Student: The target is an XRE family transcriptional regulator from Enterobacteriaceae, or possibly one domain of it. Its site is mostly helical, with a few loop residues, and the binder is an antibody Fv.

Target sequence: MTGWELRIWRKSMLWSREKAAREFGVTQRTWHAWENAVQVDVTVWRTTQALSVRDLLPHMQGMRKADIIRRLENELGETAEDV

Starting binder: VH: EVQLVQSGAEVKKPGESLKISCKGSGYNSKDSLVAWVRQMPGKGLEWMGMIYPYRLAIRYSPSFQGQVTISADKSITTAYLQWSSLKASDTAMYYCARLIIGPYSDLWYWGQGTLVTVSS VL: DIVMTQTPLSSPVTLGQPASISCRSSQSLTDSDGNAALSWLQQRPGQPPRLLIYKASNRASGVPDRFSGSGAGTDFTLKISRVEAEDVGVYYCMQEWEAPITFGGGTKVEIK

Modelled complex:
């Protein structure tokens, strides 16, 4: 995961850098450095996956089972087959 | 050049389903977020929800949660808004708005709109 | 939800005279870096919205310099230094601070 991809992920959550930093327990300066890095640490990437799934949870009751599975596969990086 | 093209106007009856589209070009599709915005006749703008197509991250306004479905195709260039059962109160103009993430600024671009008329 | 209050509701203006539109948010839209998550949109009659101003004060590409935005915190202003006939339409403020994204009620600018 690149720092650029981290930035887009944050924007998709509609989070300010302040909010993102609080969720990860870091300073805004650290968060800014992450967004500008070539690569972020794998623990940062895994945390974005977990937070995306947490954000999905309240909406799963209104989703079809196949759609839930597809969303989780996309978020967690699991693929049944490569394309 | 950023281009957003929405599907054409629709005339429907209550109870019918509908899926409208917004196709984008002229930017890296992985660097965009797509919002859907409703404008009822003679009224202001209402944000319905937003999707990050690359990760299929979807967020609905509480007012529209469960009322519509936002989705995107596998190529991530086209976003959709759909209803399973239209009501007369769904008569409105529907805009897609794309936030294009750039190195210096993030900019909103708006589609031409899709007029949906639901009448019995 | 962040409530956006826009005034005036209608702004009839003599051609060539200035117009000023106010937008107030129910909470601060300005981060610790001084960046405001506020945009101004123009909607001409029969047309889609168009981005005029982002981050409270930055003009989007192709927007004439007679349009200017200012403000921070909860109070924001859009000014048109000399209203032209093509400026007729409805203007909206839009906050991007948090979901749901919300808009002001609109200000109709018209030539009297």
């Amino acid at each position: 995961m690149t720092g650029w991809e981290l930035r887009i992920w944050r924007k998709s959550m509609l989070w300010s850098r302040e909010k993102a930093a609080r969720e990860f327990g870091v300073t805004q300066r650290t968060w800014h450095a992450w967004e500008n890095a070539v690569q972020v640490d794998v623990t940062v990437w895994r945390t974005t996956q977990a937070l995306s799934v947490r954000d999905l949870l309240p909406h799963m009751q209104g989703m079809r089972k196949a759609d839930i599975i597809r969303r989780l596969e996309n978020e967690l990086g699991e693929t049944a087959e490569d394309v | 050049e950023v281009q957003l093209v929405q599907s054409g106007a629709e005339v429907k009856k209550p109870g019918e389903s509908l899926k409208i589209s917004c196709k984008g070009s002229g930017y890296n599709s992985k660097d965009s977020l797509v919002a859907w915005v409703r404008q009822m006749p003679g009224k202001g703008l209402e944000w319905m929800g937003m999707i990050y197509p690359y990760r299929l991250a979807i967020r609905y306004s509480p007012s529209f949660q469960g009322q519509v479905t936002i989705s995107a195709d596998k190529s991530i260039t086209t976003a959709y808004l759909q209803w399973s059962s239209l009501k007369a109160s769904d008569t409105a103009m529907y805009y897609c708005a794309r936030l294009i993430i750039g190195p210096y600024s993030d900019l909103w671009y708006w589609g031409q709109g899709t007029l949906v008329t639901v009448s019995s | 939800d962040i409530v956006m209050t826009q005034t005036p509701l209608s702004s009839p203006v003599t051609l060539g005279q200035p117009a000023s539109i106010s937008c107030r948010s129910s909470q601060s839209l300005t981060d610790s870096d001084g960046n405001a998550a506020l945009s101004w949109l123009q909607q001409r009659p029969g047309q889609p919205p168009r981005l005029l101003i982002y981050k409270a004060s930055n003009r989007a590409s192709g927007v004439p310099d007679r349009f200017s935005g200012s403000g921070a915190g909860t109070d924001f202003t859009l000014k048109i230094s000399r209203v032209e006939a093509e400026d007729v339409g409805v203007y909206y403020c839009m906050q991007e601070w948090e979901a749901p994204i919300t808009f002001g009620g609109g200000t109709k600018v018209e030539i009297k």

How should I read the positions and outcomes?

Tutor: HC and LC mark the binder's heavy and light chains, and residues without a prefix belong to the target. Numbering runs sequentially along each chain, not by an antibody scheme. Every structure and effect comes from a computational prediction of the interface, not from measurement. Each mutant is built on the running best and compared with it.

Student: What does HC Leu33→Pro do in CDR-H1?

Tutor: It is computed to be unfavorable, so the starting design stays. The leucine rests against Lys11 and Ser12, whereas proline keeps no steady contact. Other contacts shift too, with HC Met50 leaving Leu14 and HC Ile58 leaving Arg71. Proline probably lacks the reach, and its constrained backbone may disturb its neighbors.

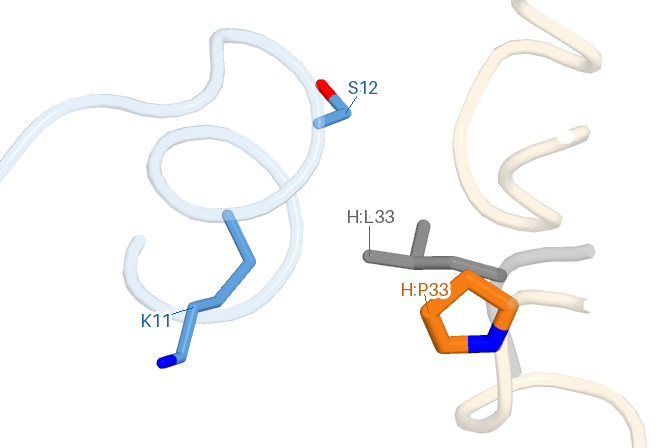
HC Leu33→Pro beside Lys11 and Ser12, with the old side chain gray, the new one orange and target residues blue. In every panel, a dashed line is a polar contact in that particular model; a bond that most other predictions lack is treated as absent in the text.

Student: And HC Tyr52→Trp, in CDR-H2?

Tutor: This mutant is computed to be favorable and becomes the running best. Tyrosine lies against Ile8 and Ser12; tryptophan keeps both and adds Trp9. The larger ring plausibly covers this mostly hydrophobic patch better. The gain comes even though HC Arg55 leaves Trp9 and two backbone hydrogen bonds disappear, HC Leu56 to Arg71 and HC Gly102 to Arg7.

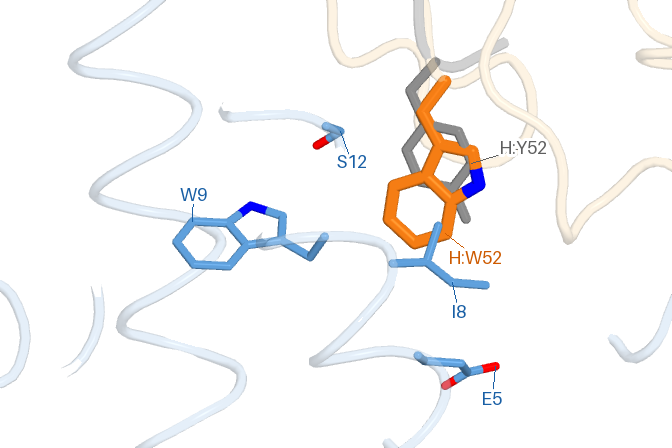
HC Tyr52→Trp with the target's Glu5, Ile8, Trp9 and Ser12.

Student: What about HC Trp52→Arg?

Tutor: That is computed to be strongly unfavorable, and tryptophan stays. Arginine still reaches Ile8 and Ser12 but loses Trp9, while HC Arg55 loses Trp45. A flexible, charged chain seems a poor substitute for a broad aromatic face here.

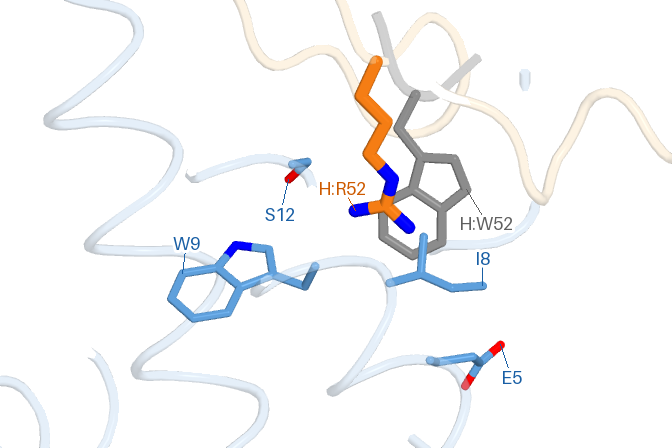
HC Trp52→Arg alongside the target's Glu5, Ile8, Trp9 and Ser12.

Student: How does HC Pro103→Glu fare in CDR-H3?

Tutor: It is computed to be neutral, so it isn't kept. Either residue only grazes Trp4. HC Gly102 regains its backbone hydrogen bond to Arg7 and HC Tyr54 meets Glu81, without a net benefit.

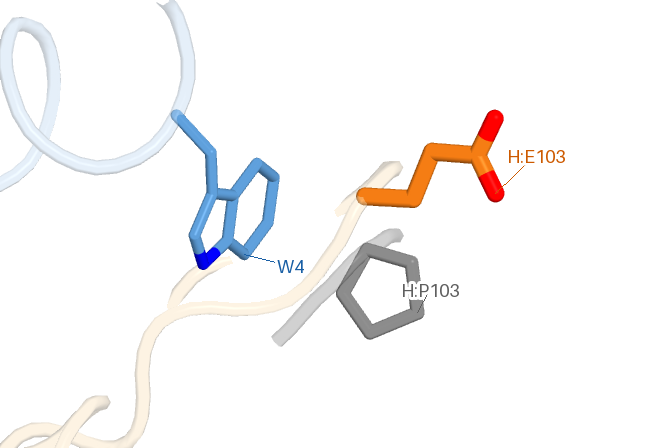
HC Pro103→Glu near the target's Trp4.

Student: And HC Leu99→Phe, in the same loop?

Tutor: The swap is computed to be unfavorable, and leucine remains. Phenylalanine presses against Lys11, which leucine hardly reaches. The contacts don't explain the setback, though the rigid ring may fit poorly within the loop.

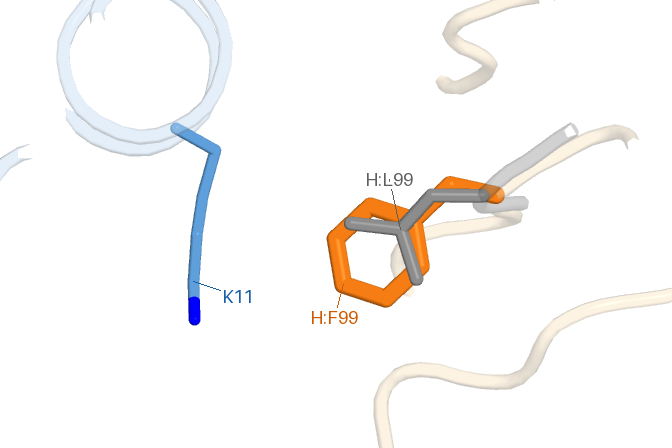
HC Leu99→Phe next to the target's Lys11.

Student: What happens with LC Ser32→Arg in CDR-L1?

Tutor: The computed effect is neutral, and serine stays. Arginine gives up the hydrogen bond to Gln28 and leans on Glu18 instead, without forming a salt bridge. One contact may roughly pay for the other.

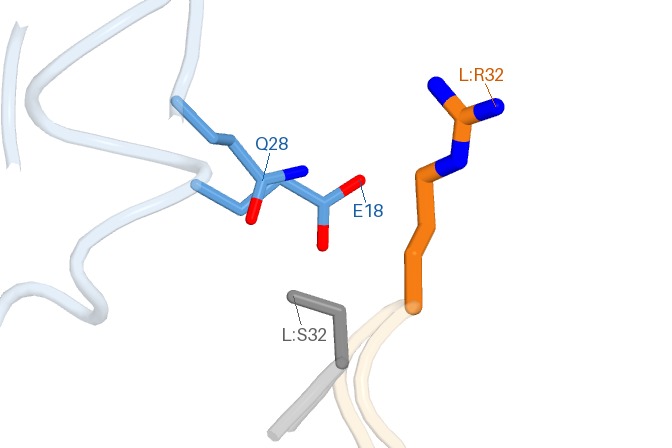
LC Ser32→Arg with the target's Glu18 and Gln28.

Student: And LC Ser32→Thr?

Tutor: This is also computed to be neutral and isn't adopted. Threonine has a hydroxyl too and preserves the hydrogen bond to Gln28. Its extra methyl group apparently adds nothing.

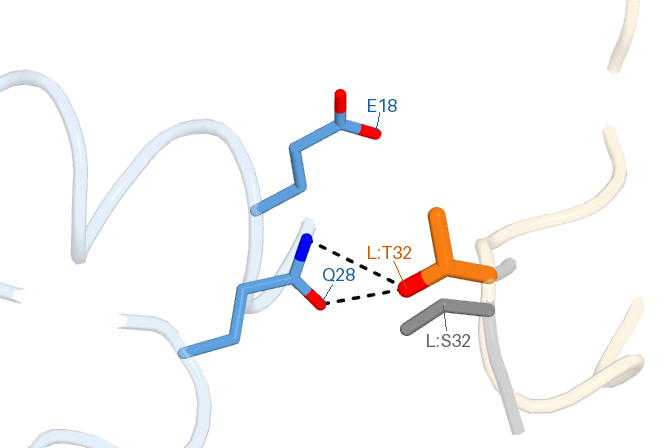
LC Ser32→Thr beside the target's Glu18 and Gln28.

Student: What about LC Asp33→Tyr next door?

Tutor: It is computed to make little difference, so the running best holds. Aspartate has no stable target contact, and tyrosine merely brushes Gln28. LC Ser32 picks up hydrogen bonds to Glu18, but such bonds can be worth little when they replace bonds to water.

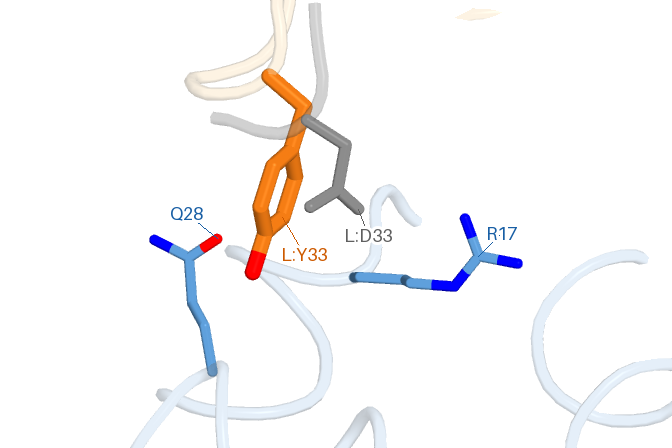
LC Asp33→Tyr with the target's Arg17 and Gln28.

Student: What does HC Tyr54→Leu do in CDR-H2?

Tutor: The mutation is computed to be neutral, and tyrosine is retained. The ring skims Glu5 and Thr79, and leucine skims only Glu5. With such light contact, there seems little to lose.

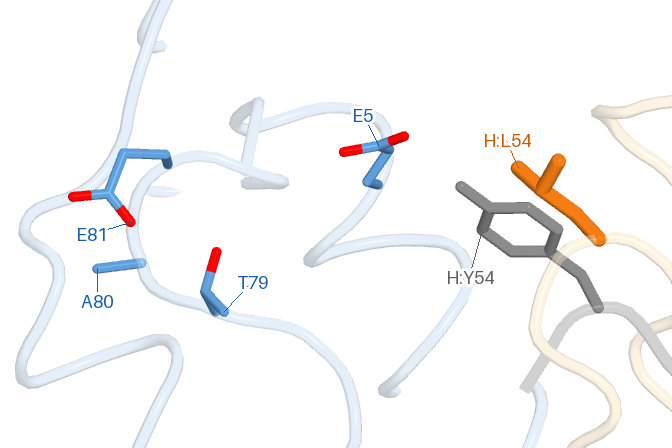
HC Tyr54→Leu near the target's Glu5, Thr79, Ala80 and Glu81.

Student: And HC Arg59→Ala, further along that loop?

Tutor: Alanine is computed to be unfavorable and is set aside. Arginine forms a salt bridge with Asp55, while alanine manages only a faint contact with Ser12. Leaving that carboxylate without its partner is the likely cost.

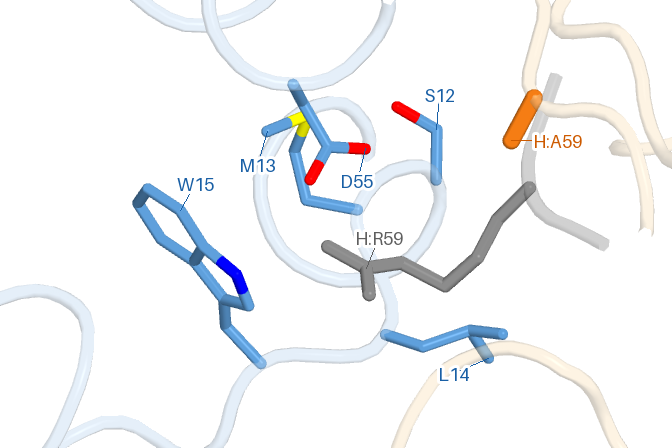
HC Arg59→Ala with the target's Ser12, Met13, Leu14, Trp15 and Asp55.

Student: How about HC Arg59→Phe?

Tutor: This one is computed to be strongly unfavorable, so arginine stays. The salt bridge goes again, the ring scarcely meets Asp55, and HC Met50 loses contact with Ser12. Bulk apparently cannot replace charge, and a nonpolar ring near a carboxylate may be worse than a gap.

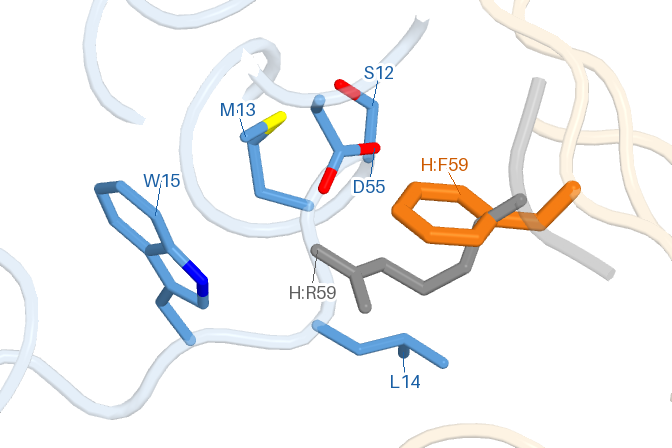
HC Arg59→Phe beside the target's Ser12, Met13, Leu14, Trp15 and Asp55.

Student: What comes of LC Ser32→Phe?

Tutor: It is computed to be unfavorable and is dropped. The ring lies against Gln28 and Arg29 in place of the hydrogen bond to Gln28. Elsewhere, HC Leu56 and HC Gly102 recover their backbone hydrogen bonds and HC Pro103 settles against Trp4. Arginine also loses the Gln28 bond, without penalty, so that loss alone is an incomplete explanation. Perhaps this polar patch tolerates polar side chains better than a hydrophobic ring.

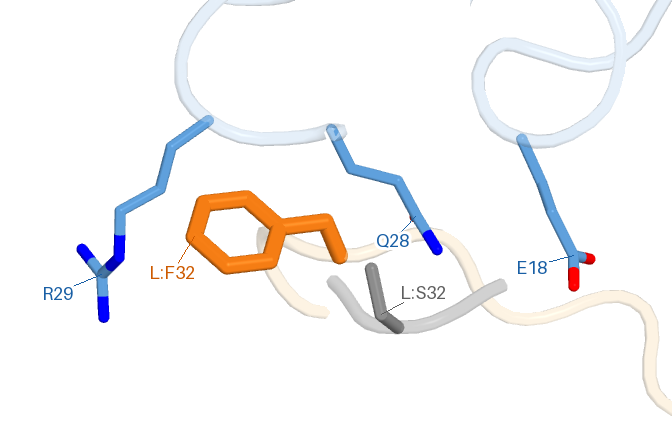
LC Ser32→Phe with the target's Glu18, Gln28 and Arg29.

Student: And HC Asp106→Ser, in CDR-H3?

Tutor: The change is computed to be unfavorable, so aspartate remains. Its carboxylate forms salt bridges with both Arg7 and Lys11, whereas serine only just reaches Lys11. These two basic residues appear to need a negative partner.

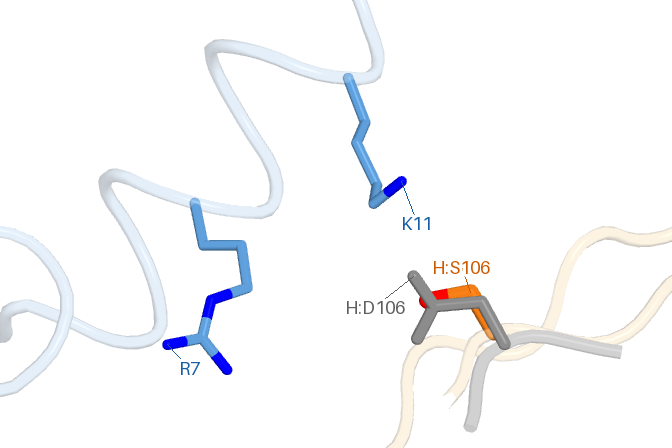
HC Asp106→Ser near the target's Arg7 and Lys11.

Student: What does LC Ala99→Lys do in CDR-L3?

Tutor: Lysine is computed to be favorable, making this mutant the running best. Alanine touches only Leu14. Lysine keeps that contact, extends along Met13 and forms a salt bridge with Asp55. HC Arg59 gives up Asp55, pairing with Glu75 instead and hydrogen bonding to Ser12 and Ser52. The benefit may come from engaging both acidic residues, along with packing by lysine's hydrocarbon stem.

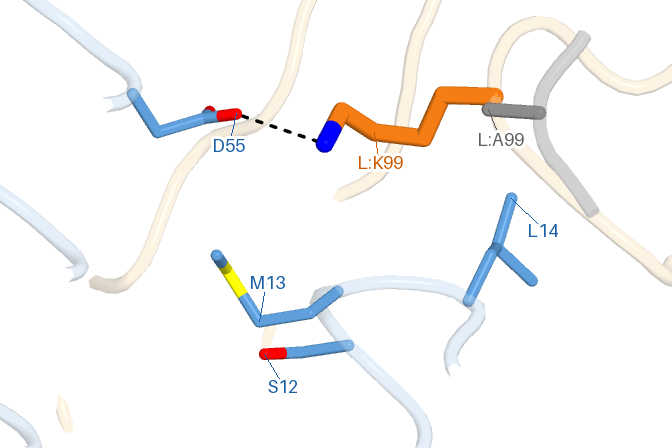
LC Ala99→Lys with the target's Ser12, Met13, Leu14 and Asp55.

Student: And HC Gly102→Trp, in CDR-H3?

Tutor: It is computed to be neutral, and glycine stays. Glycine lightly touches Trp4 and Arg7. With tryptophan, the backbone hydrogen bonds to Arg7 and HC Ile101 also contacts that arginine, but the large ring finds no steady partner of its own.

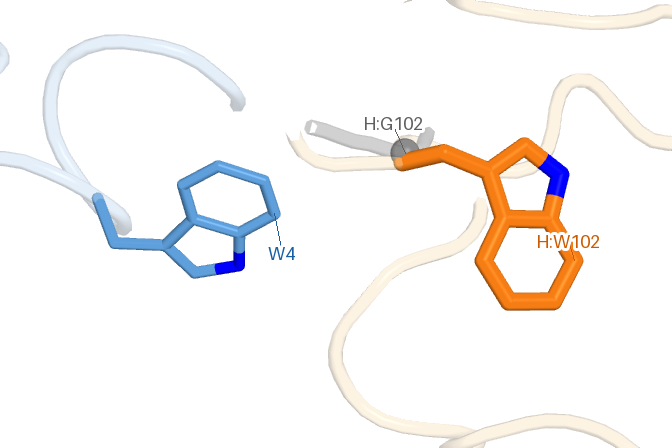
HC Gly102→Trp beside the target's Trp4.

Student: Which design comes out best overall?

Tutor: The one carrying HC Tyr52→Trp + LC Ala99→Lys. It is computed to be strongly favorable relative to the start, and its interface is predicted with confidence.

Its sequence: VH: EVQLVQSGAEVKKPGESLKISCKGSGYNSKDSLVAWVRQMPGKGLEWMGMIWPYRLAIRYSPSFQGQVTISADKSITTAYLQWSSLKASDTAMYYCARLIIGPYSDLWYWGQGTLVTVSS VL: DIVMTQTPLSSPVTLGQPASISCRSSQSLTDSDGNAALSWLQQRPGQPPRLLIYKASNRASGVPDRFSGSGAGTDFTLKISRVEAEDVGVYYCMQEWEKPITFGGGTKVEIK

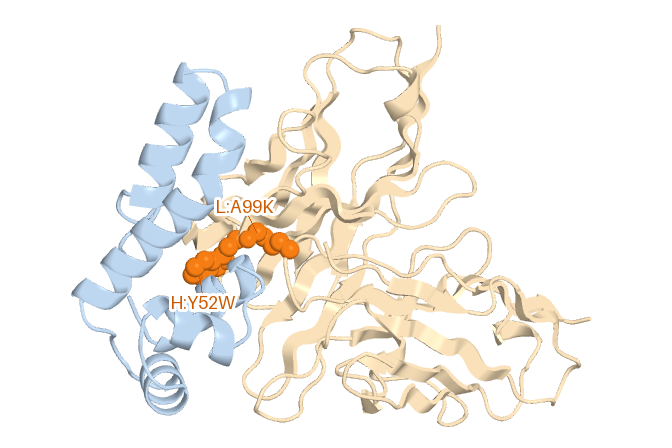
The final complex, with the target pale blue, the binder pale orange and the side chains of HC Tyr52→Trp + LC Ala99→Lys as orange spheres.

Student: So what does this target want from a binder?

Tutor: The predictions favor hydrophobic cover for the helix running from Trp4 to Ser12, with a broad aromatic at HC 52 and leucine at HC 33. HC Asp31 and HC Ile101 also contact that helix, and HC Met50 and LC Ile101 meet Leu14, though no mutation tests these four.

They also favor matched charges: HC Asp106 against Arg7 and Lys11, and long positive side chains at LC 99 and HC 59 for Asp55 and Glu75. At LC 32, serine, threonine and arginine do about equally well. The substitutions tried at HC 54, HC 102, HC 103 and LC 33 change little.

The predictions argue against proline at HC 33, arginine at HC 52, and removing the charge at HC 59 or HC 106. They also disfavor phenylalanine at HC 59, HC 99 and LC 32, even where it adds contacts.